Nanobody substitutions against a TetR-type helix-turn-helix protein from Cytophagales

Target sequence: MSKSIEVKRQIISKCLEVFRKDGYYNTGIKKLAEACEIKQSLFYYYFESKEHLLEEILKAVHGYFARKVFNLAYQEEKSVHQRLEEMVEITREVFMRAEGGCIMANTVLEMVQEQPQFIPVIRGFFDDWIAANAHLLKERYVEKVAIEKAEQAVQDVEGGIMLMRLYNDPKYFFKALERGRRLLD

Starting nanobody (VHH) sequence: QVQLVESGGGLVQAGGSLKVSCAASGRTLSDYSVAWFRQAPGKEREFVSGIDADGGTYYADSVKGRFTISRDNTKNTVSLQMDSLKPEDTAVYYCAARYGYIFAFRLRRFNDYWGQGTQVTVSS

Folding the sequences together gives this model.
């Protein structure tokens, strides 16, 4: 892969960390360039604006989860329990490394009403997450109930991440994940 | 925001081929997953084929090996090549788009943009 593509990926990864920790409105291009150890001119070579950068970050996060987490739900050669356990474990690892919580949820709360261009990518992420969990839950439940329980599980995990951040205590997140595991018992 | 128009439907003999296309206006489809659904009279709409923004392709078992989905970002279109057509393929074919991946299309409607459909009729 070209050096240009790798540099862009590195900028996205670092800027994700900064936005997640400090928030979008409190983070200017100068701060982002400094965090990435690049000149502002190189930043603008890759991204038209801070808005364009955030959109690309959200796309990258969604793509990562689609490939590493949501796709697992559809690996029909594995048992439903094995698929769920693998999804839960990767979800746990990602959010335990993610200082500042969930970038998708943070963006909704900070700005989505004023910046509606981000709605499609954020909604797509949560819809895909709900769909992946509902697919597994159809082993036990009719589709309507499977979707409702998947929605509740996603809400529970996001609430758990928020409370983990608030109280600096992972138990809120871990218990949400455990409740999710038990939906197939 | 995204407006979708299907084209290419028509009447074809069993064993024949047909290509339907989904063109978008307003926004590029390059960031969207796109799926084809079909609905025969008196039946529920069913998934036929889909393509992710990342290029992953998906097919219902009933069409696998006979249908091929493709994307042309320069024309902002998604097409479904339908070969070895059977009378049971007769339906109105709809394209749909959403930001995200094909997975949500398979369960229920989530914030999807839909075309008005194009009729495909396969005669004996």

The site lay on the target's helices and mixed charged residues (Lys59, Asp127, Asp128) with nonpolar ones (Phe70, Pro120, Val121, Ile130). The nanobody reached it mainly through CDR3, with Asp31 contributing from CDR1. Numbering is sequential along each chain, not by an antibody scheme. All structures and binding effects here were computed, not measured, and may be mistaken. Each mutant was built on, and compared with, the baseline, meaning the best design so far.

Mutant 1. F103P in CDR3 was predicted to be beneficial and became the baseline. Phe103 had rested against target Phe70 and Tyr74. Proline kept only Tyr74, but neighbouring Ile102 now reached both rings and target Asp128. Proline restricts the backbone and may have positioned Ile102 well enough to offset losses elsewhere, including the salt bridge from nanobody Arg98 to target Asp127.

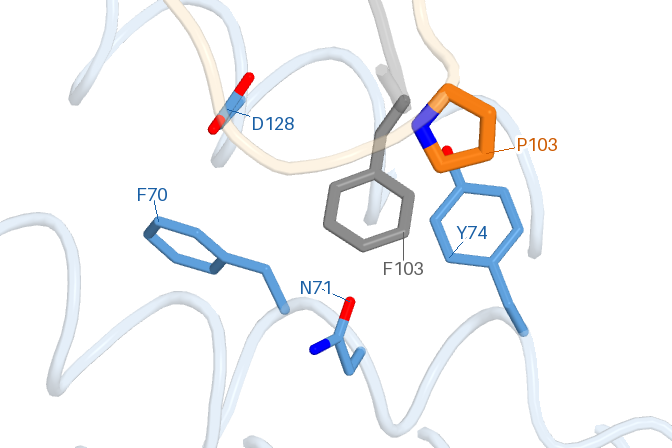
F103P near target Phe70, Asn71, Tyr74 and Asp128, with the old side chain gray, the new one orange and target residues blue. Only one of the repeated predictions is pictured each time, with dashes for its possible hydrogen bonds; the text follows the consensus of the predictions, so the two can differ.

Mutant 2. R106I in CDR3 was predicted to be deleterious. Arg106 had no stable partner, whereas isoleucine lay against target Ala131, Lys138 and Glu143. Meanwhile nanobody Leu107 shifted from Glu143 to target Asp127 and Ile130, and nanobody Phe110 lost Ile130. A hydrocarbon may have suited this partly charged patch poorly.

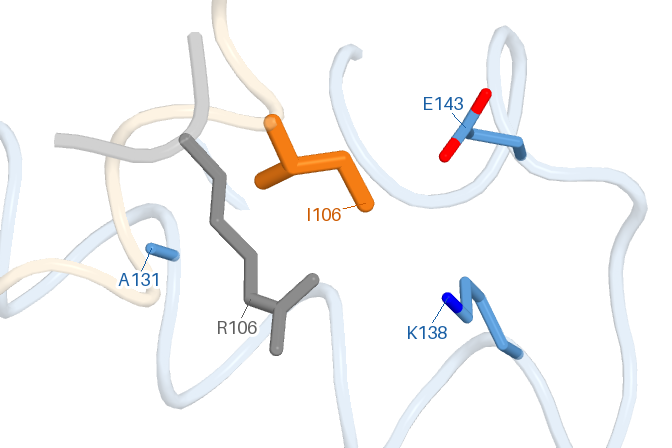
R106I beside target Ala131, Lys138 and Glu143, with the old binder laid onto the new pose.

Mutant 3. For A53L in CDR2, the prediction was strongly deleterious. Ala53 had made no lasting target contact, yet with leucine the complex could not be modelled reliably. The contacts did not explain this, though added bulk might have disturbed the nanobody's own loops.

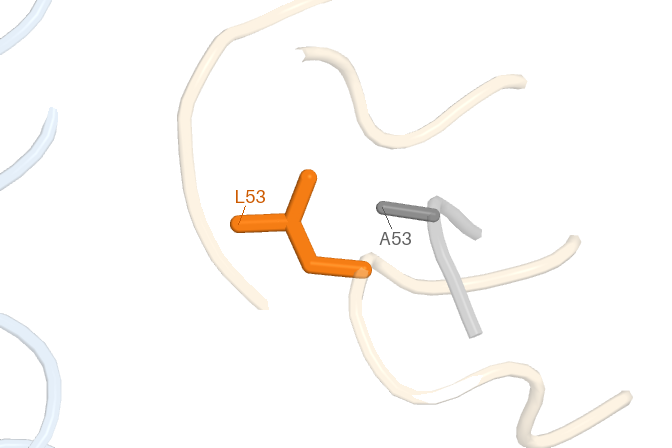
A53L, with no target residue close enough to be drawn.

Mutant 4. Together, R98M and G100N in CDR3 were predicted to be highly deleterious. Arg98 had formed a salt bridge with target Asp128, and Gly100 had grazed target His62 and Asp128. No dependable binding mode remained. Either the lost charge or a side chain crowding the glycine's position could have been responsible.

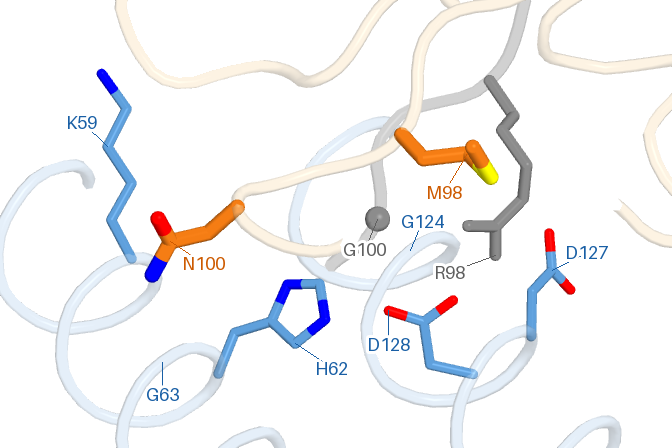
R98M and G100N near target His62, Asp127 and Asp128.

Mutant 5. The CDR3 pair R98E and L107Q also had a strongly deleterious predicted effect, leaving the placement uncertain. Glutamate put a negative charge where arginine had paired with target Asp128, while glutamine made polar a side chain that had packed against target Glu143 and Ile147. Their effects could not be separated.

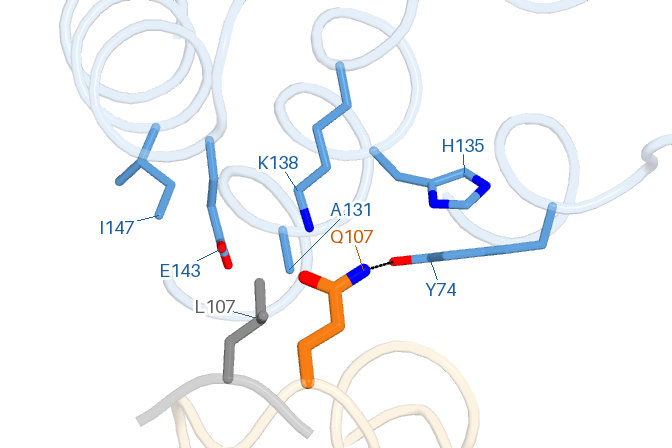
L107Q near target Ala131, Glu143 and Ile147.

Mutant 6. Y101V in CDR3 was predicted to be severely deleterious. Tyr101 had lain across target His62, Gly63 and Ala66, with its backbone hydrogen-bonded to target Asp128. Valine gave no credible complex, probably because a short, branched side chain could not cover the helix as the ring had.

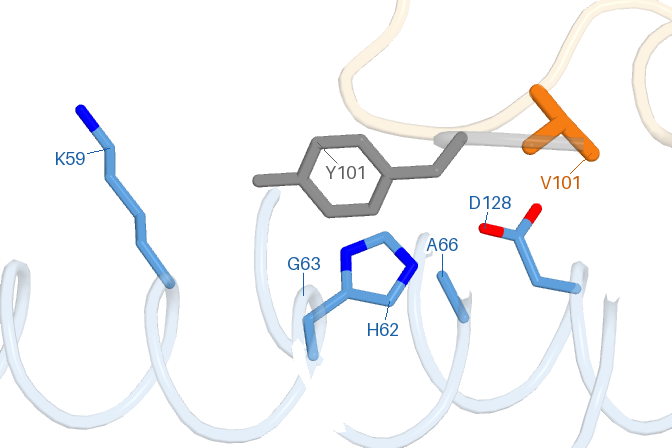
Y101V near target His62, Gly63, Ala66 and Asp128.

Mutant 7. Combining R27Q in CDR1 with R109T in CDR3 was predicted to be very deleterious, and the nanobody could no longer be placed with confidence. Arg27 had lacked a regular partner, but Arg109 had formed salt bridges with target Asp127 and Glu151 and leaned on Ile147. Threonine, short and uncharged, was the likelier cause, although it was not tested alone.

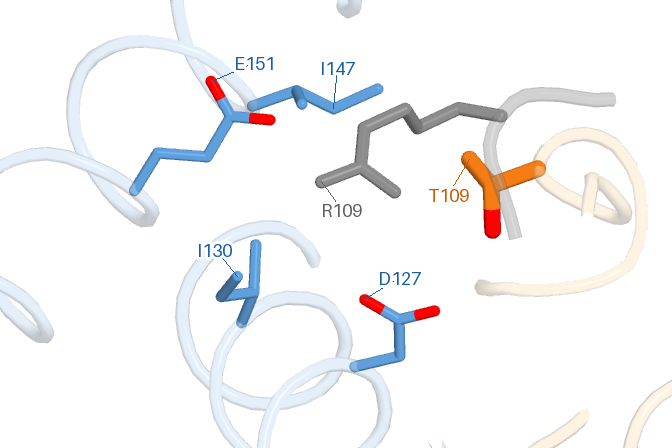
R109T near target Asp127, Ile147 and Glu151, with the mutant laid onto the earlier design's pose.

Mutant 8. R98I with F110Q, both in CDR3, was predicted to be markedly deleterious. Isoleucine replaced the salt bridge to target Asp128 with no consistent contact. Phe110 had covered target Asp127, Ile130, Ala131 and Ile147, whereas glutamine only brushed Arg123. The nanobody shifted, and its Ile102 left target Phe70 and Tyr74. Either substitution could have contributed.

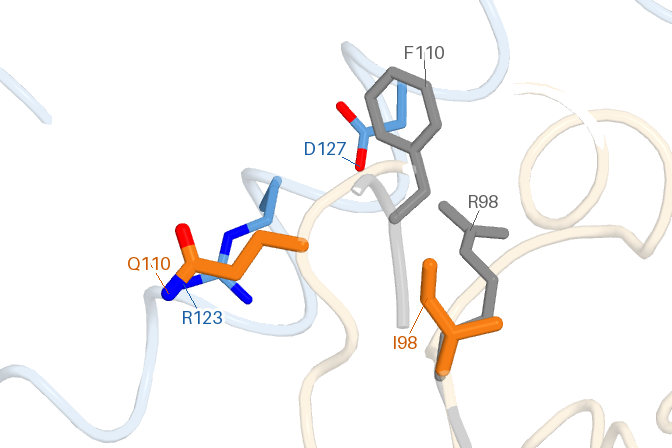
F110Q and R98I near target Arg123 and Asp127, with the old binder laid onto the new pose.

Mutant 9. A strongly deleterious effect was predicted for F105A in CDR3. Phe105 had no persistent target contact, yet alanine left no reliable model of the complex. The ring may have supported the loop's shape, which interface contacts would not reveal.

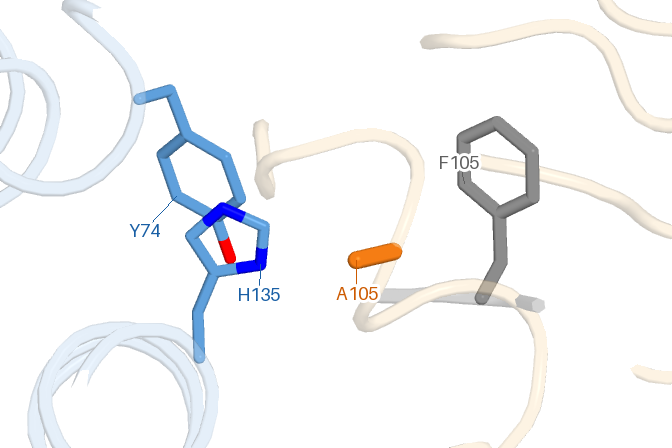
F105A near target Tyr74 and His135, with the mutant laid onto the earlier design's pose.

Mutant 10. Y113R, at the end of CDR3, was predicted to be highly deleterious. Tyrosine had only skimmed target Pro120, and arginine found no partner. Further off, nanobody Ile102 lost target Asp128 and Ala132, and nanobody Phe110 lost target Ile130, suggesting that the ring had helped brace the loop.

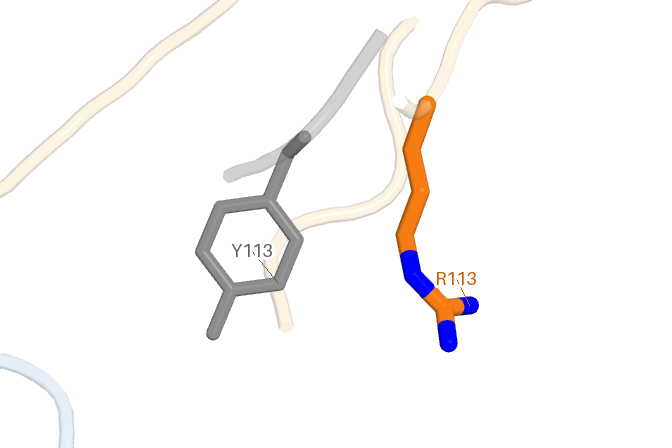
Y113R, with the old binder laid onto the new pose and no target residue close enough to be drawn.

Mutant 11. P103H with F110R in CDR3 was predicted to be beneficial, and both were carried into the new baseline. Histidine kept proline's contact with target Tyr74, while arginine retained none of Phe110's packing. The binding position shifted: nanobody Tyr101 traded target His62 and Gly63 for packing on Asp128, nanobody Ala104 met target Asp127, and nanobody Arg106 approached the like charge of target Lys138. The gain may have come from this reseating, but neither substitution could be credited alone.

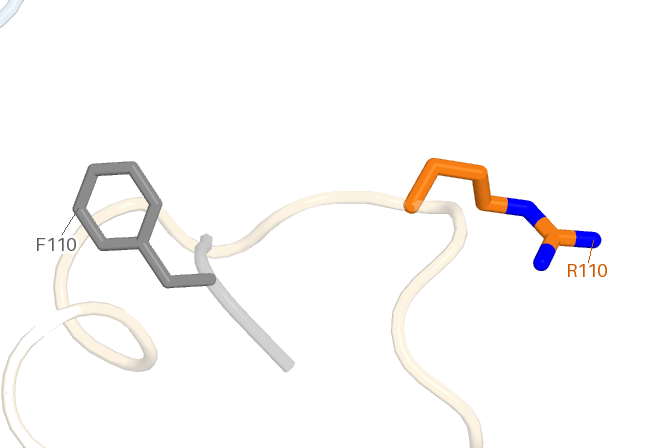
F110R, with the old binder laid onto the new pose and no target residue close enough to be drawn.

Mutant 12. D31Y in CDR1 was predicted to be severely deleterious. Asp31 had formed a salt bridge with target Lys59. Tyrosine removed the charge and added bulk, and no trustworthy arrangement of the two proteins emerged.

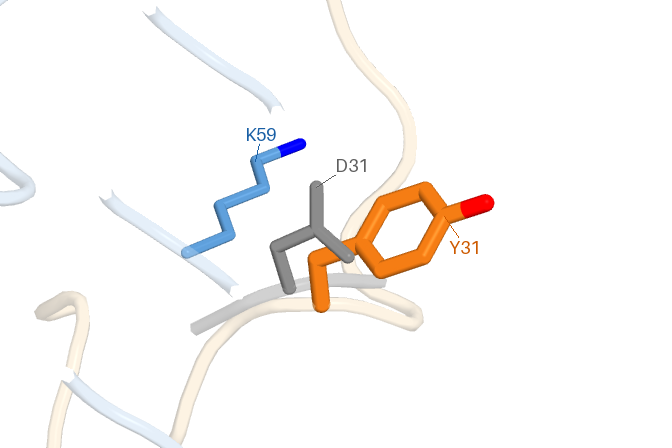
D31Y beside target Lys59.

Mutant 13. D31V was also predicted to be deleterious, though less so. Valine lost the bridge to target Lys59 and formed nothing stable, while nanobody Arg98 regained target Asp127. Both substitutions at position 31 pointed to the value of the negative charge, with tyrosine's size perhaps an extra cost.

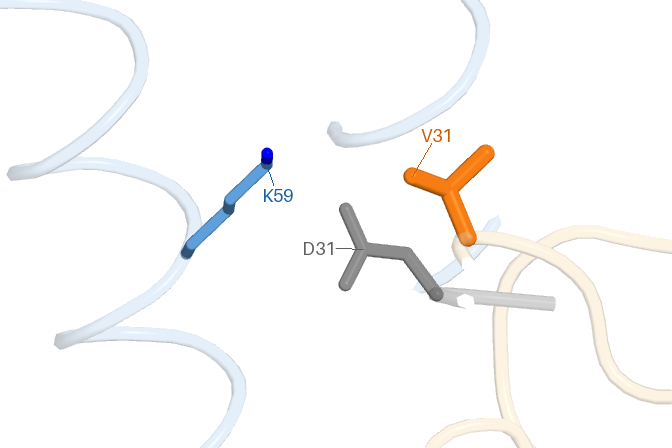
D31V beside target Lys59.

Mutant 14. The prediction for Y99W with Y101H in CDR3 was deleterious. Tryptophan kept Tyr99's contacts with target Lys59, Pro120 and Val121 but lost His62. His101 preserved the backbone hydrogen bond to target Asp128, but not Tyr101's packing on Ala66 and Asp128 or its hydrogen bond to the Ala66 backbone. The shorter ring plausibly lacked the reach, though tryptophan may have shared the blame.

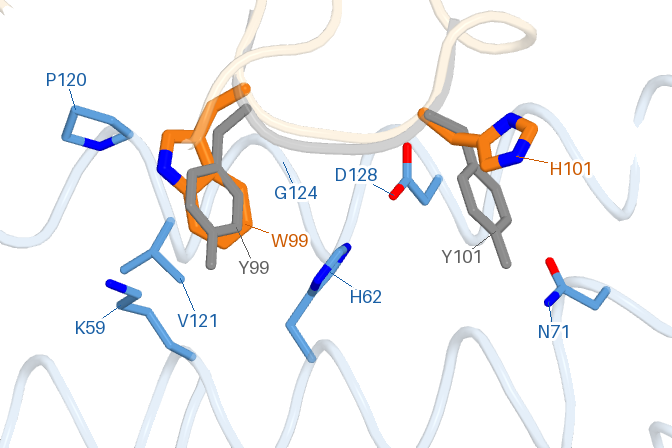
Y99W and Y101H near target Lys59, His62, Pro120, Val121 and Asp128.

Mutant 15. Pairing Y99W with R106Y in CDR3 was predicted to be strongly deleterious. This time tryptophan kept all of Tyr99's partners. Arg106 had lain along target Lys138 and formed a salt bridge with Glu143. Tyrosine gave up that bridge, but hydrogen-bonded to the backbone of target Ala131 and His135 and packed broadly from Ala131 to Ile147. As with R106I, extra packing accompanied a poorer prediction, hinting that charge mattered more, although Y99W clouded the comparison.

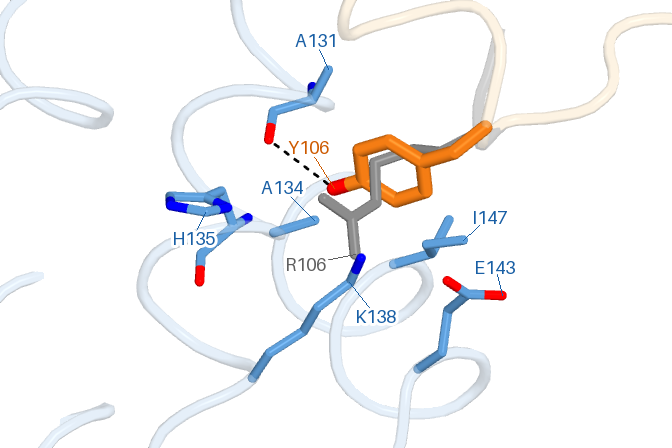
R106Y near target Ala131, His135, Lys138, Glu143 and Ile147.

Mutant 16. R98L with Y99F in CDR3 was predicted to be highly deleterious. Leucine lost the salt bridge to target Asp128, and phenylalanine lost target His62 while keeping Lys59, Pro120 and Val121. A new bridge from nanobody Asp112 to target Arg123 did not compensate. Every mutant lacking Arg98 had fared much worse, implicating its charge, but each carried a second substitution.

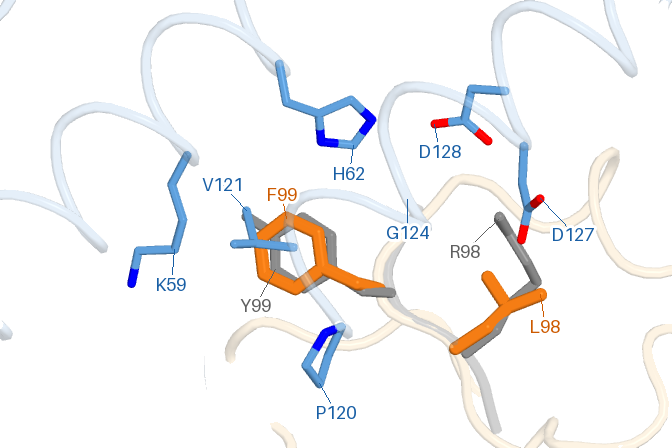
Y99F and R98L near target Lys59, His62, Pro120, Val121 and Asp128.

Mutant 17. Y113W in CDR3 was predicted to be neutral and was not kept. Tryptophan settled against target Pro120, which tyrosine had only grazed, but nanobody Tyr99 lost its own contact there. Beside Y113R, this suggested that the position preferred an aromatic ring but gained little from a larger one.

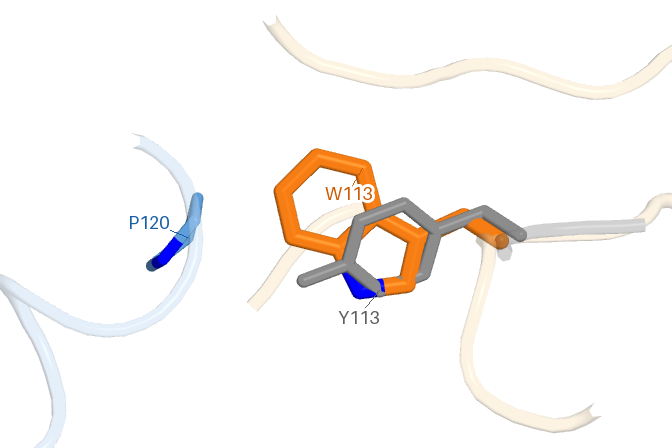
Y113W beside target Pro120.

The best design was mutant 11, which differed from the start by F103H and F110R. It was predicted to be far better than the starting nanobody, with moderate confidence in the modelled interface.

Final sequence: QVQLVESGGGLVQAGGSLKVSCAASGRTLSDYSVAWFRQAPGKEREFVSGIDADGGTYYADSVKGRFTISRDNTKNTVSLQMDSLKPEDTAVYYCAARYGYIHAFRLRRRNDYWGQGTQVTVSS

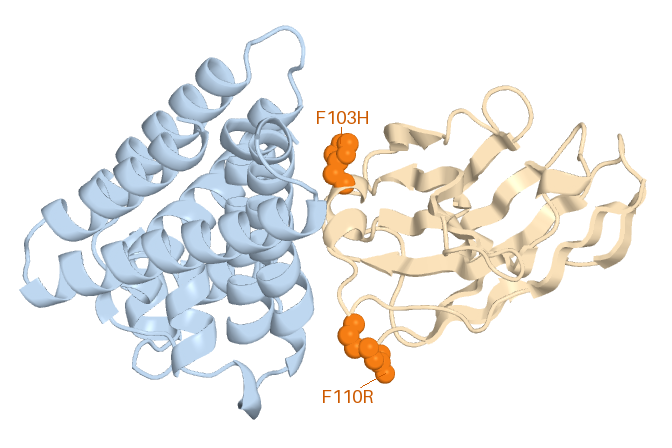
The final complex, with the target pale blue, the binder pale orange and the side chains that differ from the start as orange spheres.

Overall, the predictions favored complementary charges combined with aromatic packing. Nanobody Asp31 supplied an acid for target Lys59, the best-isolated charge preference. Arginines faced the target's acids: Arg98 at Asp128, Arg109 at Asp127 and Glu151, and Arg106 at Glu143, though the evidence for Arg98 and Arg109 came only from double mutants. Nanobody Tyr101 had the length and hydroxyl to reach target Ala66. Nanobody Tyr99 covered target Lys59, His62, Pro120 and Val121, and nanobody Leu107 offered a nonpolar side chain to target Ile130, Ala131 and Ile147.

Nanobody positions 103 and 110 had room for change, with proline or histidine meeting target Tyr74 at 103, and arginine accepted at 110 alongside His103. The predictions argued against trading salt bridges for hydrophobic contact or shortening Tyr101. They also favored keeping Ala53 small and positions 105 and 113 aromatic, even though these nanobody residues had little or no contact with the target.